# Side-chain changes in a nanobody designed against a pyridoxamine 5'-phosphate oxidase family protein

The target, a pyridoxamine 5'-phosphate oxidase family protein from Bacillota: MNAEKCLQILREIKDVAFATVDESGKPQIRIIDIMLVDSEKLYFCTARGKSFYHQLMKGSNVAITGMNKDYQMIRLNGKAHKLDEQKVWIDRIFKENPSMNNVYPNDSRYVLEAFCIDNGEVEFF

The starting nanobody, numbered sequentially along its chain: EVQLVESGGGVVQPGGSLRLSCVASRIIFDLYIMAWYRQTPGNQRDWLATITEGKFEVYADSVKGRFTVSRDNAKNTVYLQMNSLRPEDTALYYCRDNEGLYWGQGTLVTVSS

Folding the sequences together gives this model.
């Protein structure tokens, strides 16, 4: 199973457990939706002001896991970085995920910022 | 469980002002993105404004310049200051935790002569 296929499985699962480490070294976890997978890169977004956002901006190591309906599991370890050209990436994310418009209508989408994981290790089980 | 309680609605003449409040009593996660909506009978809820915990504000074109969203994070309260009110602003006004599943009961604003 190559990396792109593993990331596409995470995209199909969509809502994954996403772990970070805070400044005191304590693990933190929440459910995050995978918004896009393209060219071995995994894309997601979160709002400014959240502890998750703060931890990402501090360079936290991250871990992601998800399980599909066939009990196949993916584990990803790496780091995320905030993308340049935020308006472009947020608009693309919303185009690929139209249901987001129900939660973030119109310009309210721009409270979110887009991030990418493009370097890390992935395992399939 | 999350409980959102809107208040401050009432009857006001065109050109008047009202200040709505939304108090959140309990949050499953956090209260980082709060939004105001309104609804007229027979129509879907319309988004008006969004504010983050860091006080970044975004507005719908229909209310930009007339409405101001604000928040007091220590009180878990979000406000909507409505100025230059028009008859078409008559609606039931709701606040929402933007990532939550719950709506309040709303507060009614009536703008009429």

Every structure and every effect on binding described here is a computed prediction, not a measurement.

## 1. Tyr32 to Arg

Changing Tyr32 to Arg in the binder's CDR1 is predicted to be tolerated. The tyrosine rests against target Lys50, whereas the arginine, which shares that lysine's positive charge, finds no lasting partner. Binder Glu53 meets Lys50 instead, and two contacts with target Asn106 and Asp107 lapse. The tyrosine appears dispensable, but nothing is gained, so the starting design remains the parent sequence, the best so far and the basis for the next mutant.

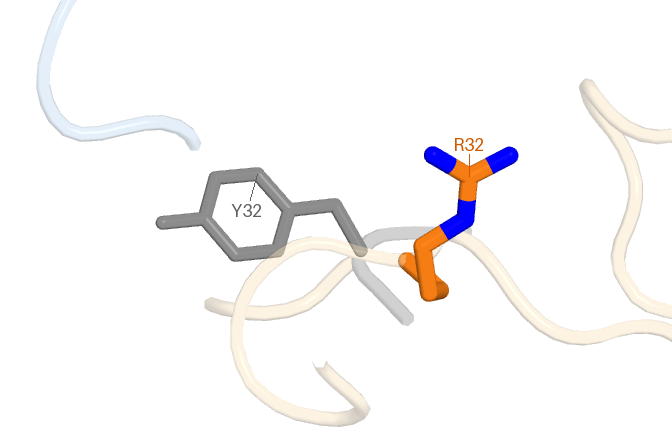
Tyr32 to Arg with the old binder laid onto the new pose, the old side chain gray and the new one orange; target residues, blue in the close-ups, are too distant to be drawn here. In every panel, a dashed line is a polar contact in that particular model; a bond that most other predictions lack is treated as absent in the text.

## 2. Tyr32 to Gln and Phe56 to Asp

Combining Tyr32 to Gln in CDR1 with Phe56 to Asp in CDR2 leaves predicted binding about the same. Gln32 also lets go of target Lys50, and binder Glu53 again steps in. The Phe56 ring lies against target Arg48 and Val111, while Asp56 gives up that packing for a salt bridge with Arg48. The charge pair may compensate for the missing ring. Neither change is kept.

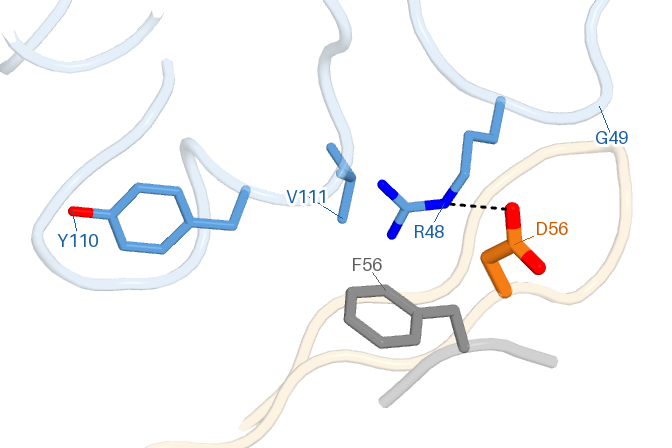
Phe56 to Asp, with target Arg48, Gly49, Tyr110 and Val111.

## 3. Leu31 to Asp and Thr52 to Ala

The mutant with Leu31 to Asp in CDR1 and Thr52 to Ala in CDR2 is a better predicted binder. Leu31 has no consistent contact, but Asp31 hydrogen bonds to both the backbone and the side chain of target Ser51. That serine lies in a helix just after a loop, the kind of place where backbone NH groups are often free to meet a carboxylate. Ala52 only grazes target Arg48 and Val111, where the threonine sat against Val111.

Nearby, binder Ile33 replaces Tyr32 against target Lys50, binder Glu53 meets target Gly49, and binder Glu99 reaches target Tyr104. The new hydrogen bonds are an appealing explanation, though this mutant cannot separate the two changes. Both enter the parent sequence.

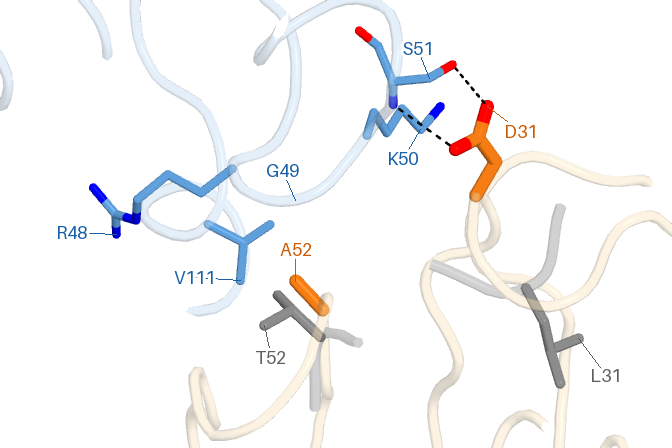
Leu31 to Asp and Thr52 to Ala, with target Arg48, Gly49, Lys50, Ser51 and Val111.

## 4. Glu53 to Ala

Glu53 to Ala, in CDR2, is predicted to be advantageous. Both residues lie against target Gly49, so the contacts do not explain the gain. The glutamate makes no salt bridge despite the basic residues on either side of that glycine, and a short side chain may simply fit more easily against the target's loop. Ala53 is carried forward.

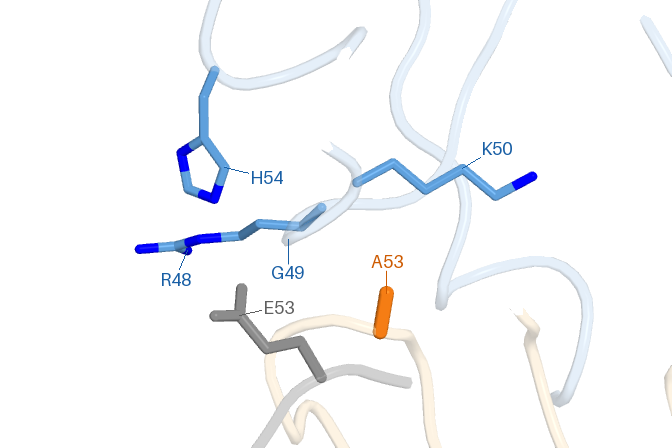
Glu53 to Ala, with target Arg48, Gly49, Lys50 and His54.

## 5. Gly54 to Asp

With Gly54 to Asp in CDR2, the nanobody becomes a far better predicted binder. The glycine offers only a backbone hydrogen bond to target Arg48. The aspartate forms a salt bridge with that arginine and nestles against both it and Gly49. A backbone bond to Arg48 now comes from binder Ala53, and binder Ile33 additionally reaches target Val111.

The loop thus holds Arg48 by both main chain and side chain, which probably accounts for the large gain. Asp54 joins the parent sequence.

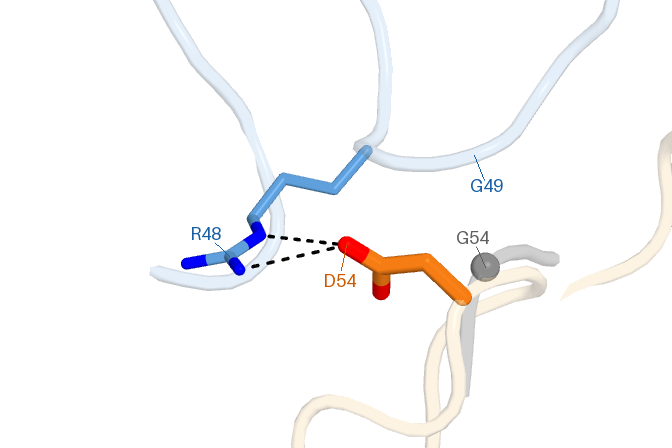
Gly54 to Asp, with target Arg48 and Gly49.

## 6. Ile33 to Phe and Phe56 to Val

Ile33 to Phe in CDR1, together with Phe56 to Val in CDR2, is predicted to be severely damaging. In the parent sequence, Ile33 sits among target Ala47, Lys50, Tyr104 and Val111, and Phe56 covers Arg48 and Val111. The mutant yields no reliable bound arrangement, so its contacts cannot be read. A ring might crowd the first site, and a valine might fall short at the second. Both changes are dropped.

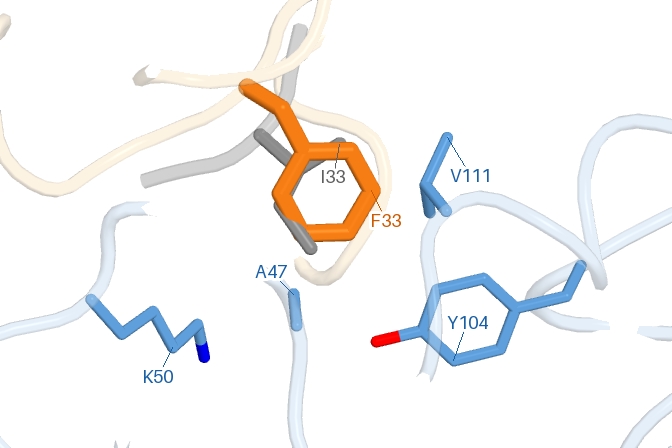
Ile33 to Phe, with target Ala47, Lys50, Tyr104 and Val111.

## 7. Ala53 to Lys

Changing Ala53 to Lys in CDR2 gives a poorer predicted binder. The lysine still touches target Gly49, but the backbone hydrogen bond to Arg48 disappears. Binder Asp54 also loses target Gly49, and binder Ile33 loses Val111. Positive charge is probably unwelcome between target Arg48 and Lys50, but since alanine also outperforms glutamate, length may be the shared problem. Ala53 stays.

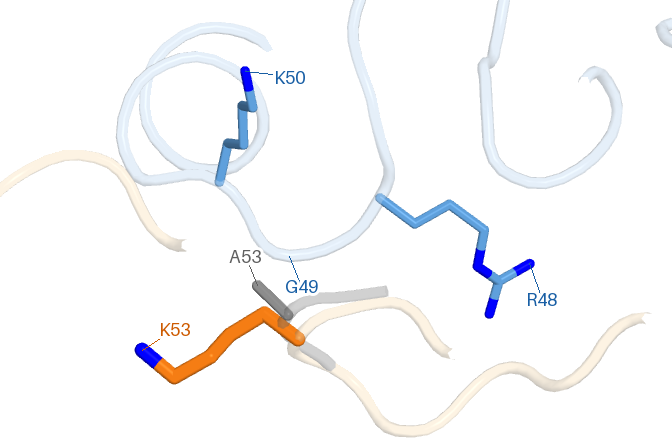
Ala53 to Lys, with target Arg48, Gly49 and Lys50.

## 8. Asp54 to Glu

Asp54 to Glu, in CDR2, is predicted to be damaging. The charge is unchanged, yet the longer side chain leaves target Arg48 and hydrogen bonds to target His54, staying beside Gly49. Binder Ala53 loses its backbone bond to Arg48, and binder Val58 replaces Ala52 against target Val111. One extra methylene apparently carries the carboxylate away from its most useful partner. The parent sequence keeps Asp54.

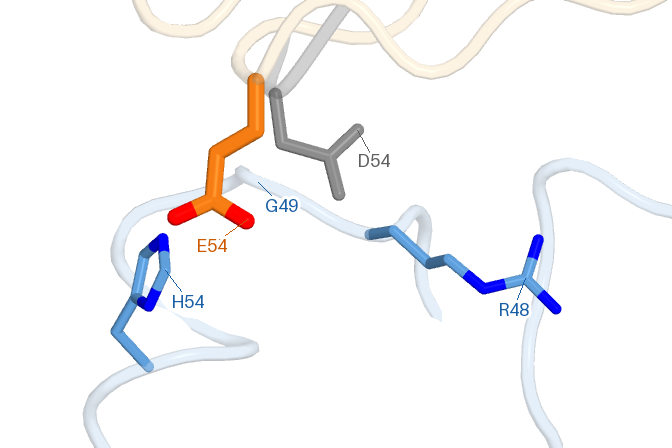
Asp54 to Glu in the binder, with target Arg48, Gly49 and His54.

## 9. Asp54 to Phe and Glu99 to Tyr

A much poorer predicted binder results from Asp54 to Phe in CDR2 and Glu99 to Tyr in CDR3. Two salt bridges vanish, one from Asp54 to target Arg48 and one from Glu99 to target Lys50, along with the glutamate's hydrogen bond and packing with Tyr104. Neither ring settles on the target.

Binder Ala53 also loses its backbone bond, and binder Asp31 no longer leans on Lys50. A new hydrogen bond from binder Arg96 to the backbone of target Asn102 does not make up for this. The basic loop seems to favor acidic partners, although each change's share of the damage is unknown. Neither is kept.

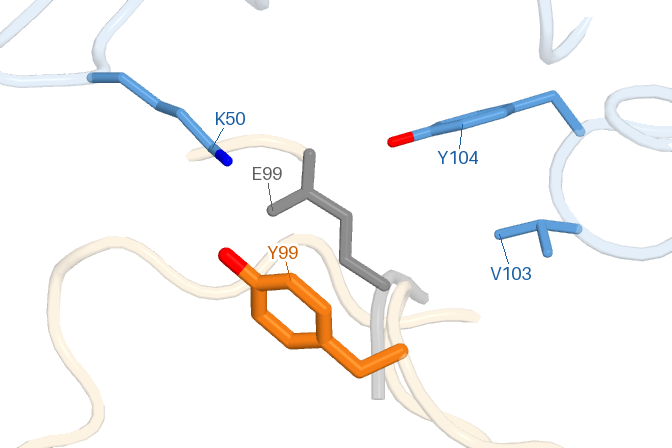
Glu99 to Tyr, with target Lys50, Val103 and Tyr104.

## 10. Asp31 to Leu

Returning Asp31 to Leu in CDR1 is predicted to be highly damaging. Leucine cannot accept the two hydrogen bonds from target Ser51, and it does not keep the contact with Lys50. The effect spreads, as binder Ile33, Ala52 and Ala53 lose their links to target Lys50, Val111 and Arg48, respectively. This single change isolates the value of Asp31 and suggests that it steadies the neighboring interface too. The aspartate stays.

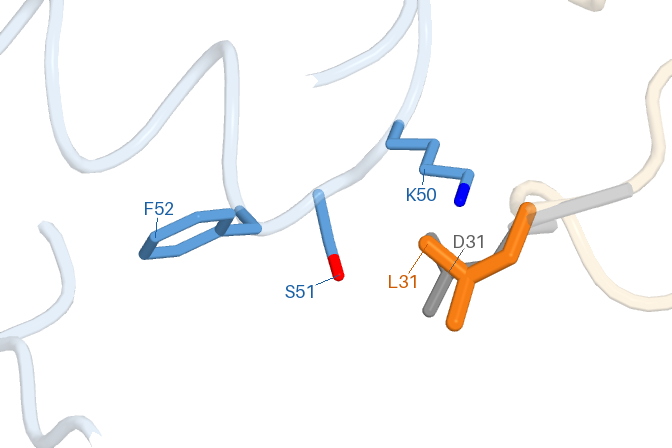
Asp31 to Leu, with target Lys50, Ser51 and Phe52.

## 11. Asp30 to Val and Ile33 to Leu

Two CDR1 changes, Asp30 to Val and Ile33 to Leu, make a poorer predicted binder. Asp30 has no regular partner, and Val30 merely brushes target Gly49, Lys50 and Ser51. Leu33 retains target Ala47, Tyr104 and Val111 but misses Lys50, and binder Asp31 also stops resting on that lysine. A looser fit around Lys50 may be the cause, whichever change produces it. The parent sequence is unchanged.

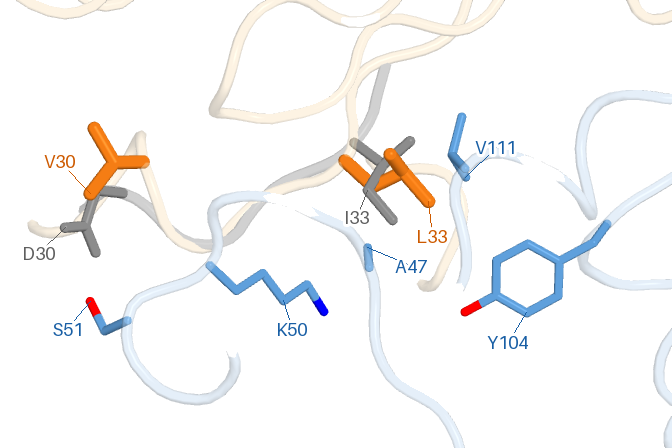
Asp30 to Val and Ile33 to Leu, with target Ala47, Lys50, Ser51, Tyr104 and Val111.

## 12. Ile33 to Leu and Phe56 to Tyr

Pairing Ile33 to Leu in CDR1 with Phe56 to Tyr in CDR2 is predicted to be damaging. Leu33 again misses target Lys50, while Tyr56 preserves the ring's contacts with Arg48 and Val111. Binder Val58 gains target Val111, but binder Ala53 loses its backbone bond to Arg48. Leucine is common to two poorer mutants, which hints that its branching suits this site less well, though it is not tested alone. Both changes are discarded.

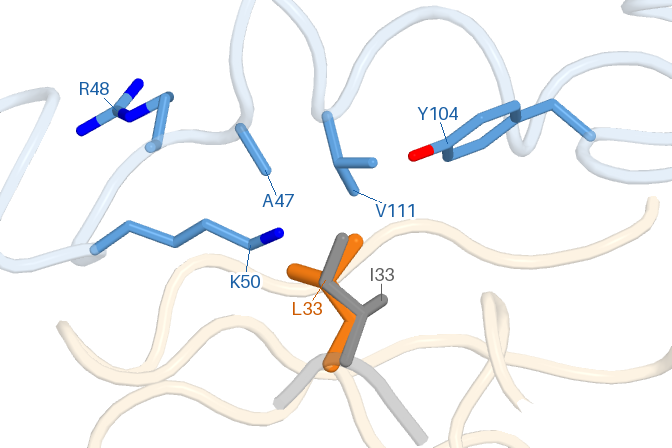
Ile33 to Leu, with target Ala47, Arg48, Lys50, Tyr104 and Val111.

## 13. Val58 to Ala and Glu99 to Phe

The mutant carrying Val58 to Ala in CDR2 and Glu99 to Phe in CDR3 is a far poorer predicted binder. Val58 lies against target Asp107, whereas Ala58 hardly reaches Asp107 or Ser108. Phe99 forfeits the salt bridge with target Lys50 and the hydrogen bond to Tyr104, keeping only a glancing touch on that tyrosine. Binder Ile33 loses Lys50 as well. Removing the acid is a likely cause, but the smaller residue at 58 may contribute. Neither change is carried forward.

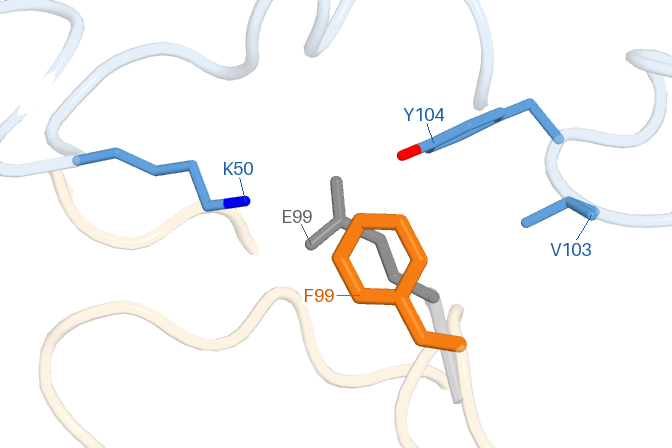
Glu99 to Phe, with target Lys50, Val103 and Tyr104.

## 14. Phe56 to Ile

On its own, Phe56 to Ile in CDR2 is predicted to be strongly damaging. Isoleucine holds neither target Arg48 nor Val111. Binder Ile33 also slips from target Lys50 and Val111, and framework Trp47 from target Asp107.

Hydrophobicity alone is evidently insufficient. A flat ring can lie along an arginine, and the aspartate tolerated in mutant 2 can pair with its charge, whereas isoleucine engages it in neither way. Phe56 remains.

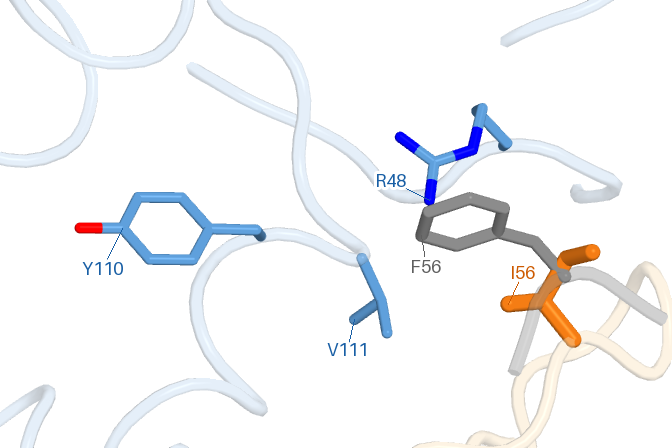
Phe56 to Ile, with target Arg48, Tyr110 and Val111.

## 15. Ile33 to Val and Glu99 to Asp

Ile33 to Val in CDR1 and Glu99 to Asp in CDR3 are together predicted to be advantageous. Val33 only skims the four target residues that isoleucine pressed against. Asp99 keeps the salt bridge with target Lys50 but gives up Tyr104, while binder Leu101 newly meets target Val103.

The contacts offer no clear reason for the gain. Shorter side chains may let the surfaces settle more comfortably while preserving the charge pair. Neither change can be credited alone, and both pass into the parent sequence.

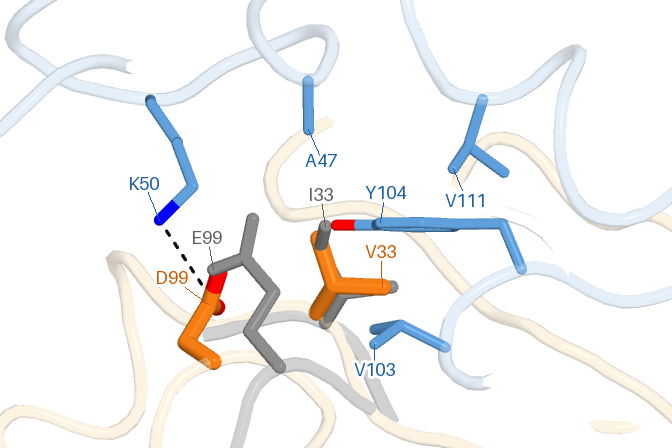
Ile33 to Val and Glu99 to Asp, with target Ala47, Lys50, Val103, Tyr104 and Val111.

## 16. Val58 to Leu

Val58 to Leu, in CDR2, is predicted to be tolerated. Valine touches target Asp107 and Ser108, while leucine extends along that helix to Ser108, Tyr110 and Val111. Binder Val33 firms up against Val111, but binder Ala52 and Phe56 lose it, and the Ala53 backbone bond to target Arg48 goes. Gains and losses seem to cancel, and Val58 is retained.

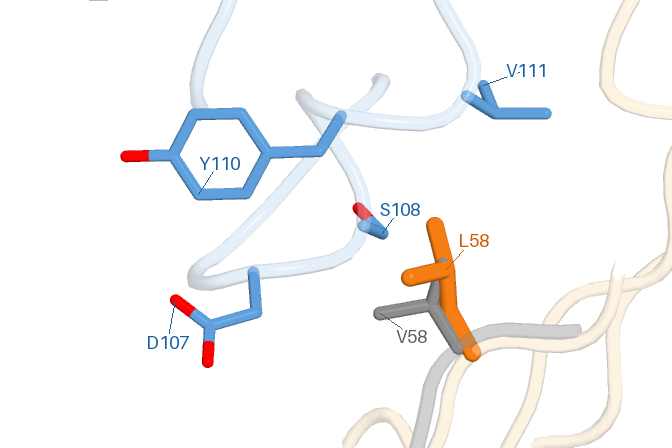
Val58 to Leu, with target Asp107, Ser108, Tyr110 and Val111.

## 17. Asp31 to Ser

Changing Asp31 to Ser in CDR1 yields a poorer predicted binder. In the parent sequence, the aspartate lies against target Lys50, hydrogen bonds to it through the backbone, and bonds twice to Ser51. Serine keeps just a faint touch on Lys50. New contacts from binder Thr50 to target Ser108 and binder Asn98 to target Val103 do not compensate. A hydroxyl apparently lacks the reach and charge that suit the carboxylate to this site, so Asp31 stays.

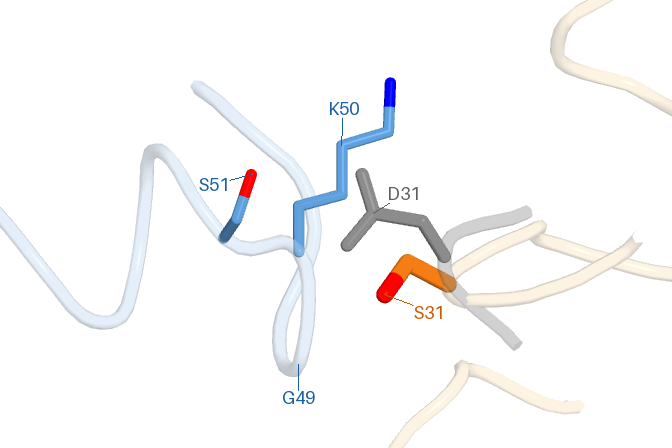
Asp31 to Ser, with target Gly49, Lys50 and Ser51.

## The resulting design and the target's preferences

The best design overall is mutant 15: EVQLVESGGGVVQPGGSLRLSCVASRIIFDDYVMAWYRQTPGNQRDWLATIAADKFEVYADSVKGRFTVSRDNAKNTVYLQMNSLRPEDTALYYCRDNDGLYWGQGTLVTVSS

It carries Leu31 to Asp, Ile33 to Val, Thr52 to Ala, Glu53 to Ala, Gly54 to Asp and Glu99 to Asp. It is a far better predicted binder than the starting nanobody, with a confidently modelled interface.

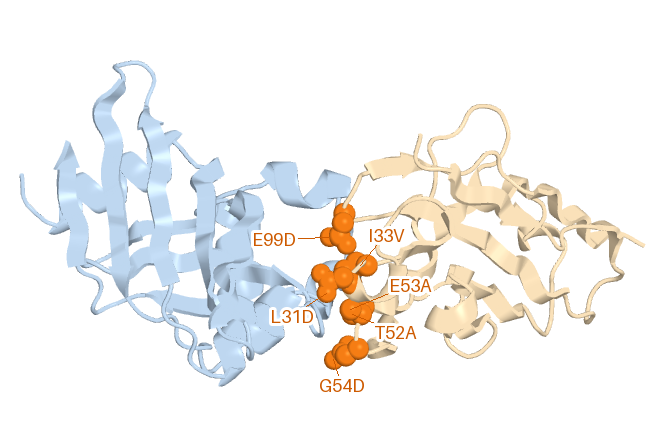
The whole final complex, with the target pale blue, the binder pale orange and the side chains that differ from the start as orange spheres.

The predictions favor short acidic side chains around the target's basic stretch from Arg48 to Ser51. Binder Asp54 pairs with Arg48, Asp31 hydrogen bonds to Ser51, and Asp99 pairs with Lys50. Single changes support the first two, while the evidence at 99 comes from double mutants. Alanine is favored at binder position 53, where the backbone meets Arg48, and Phe56 serves to cover Arg48 and Val111. The small Val33 and Ala52 fit too, though each arrives with another change, and position 58 accepts valine or leucine.

On the other side of the modelled interface, binder Tyr37 and Trp47 cover the target from Pro105 to Ser108, Thr50 touches Val111, and Asn98 and Leu101 engage Val103. These positions are untested, as is binder Asp61, which sits near the like charge of target Asp107.

The predictions argue against long charged side chains at binder position 53, glutamate at 54, leucine or serine at 31, and isoleucine at 56. Less certainly, they disfavor leucine or phenylalanine at 33 and aromatic rings in place of the acids at 54 and 99.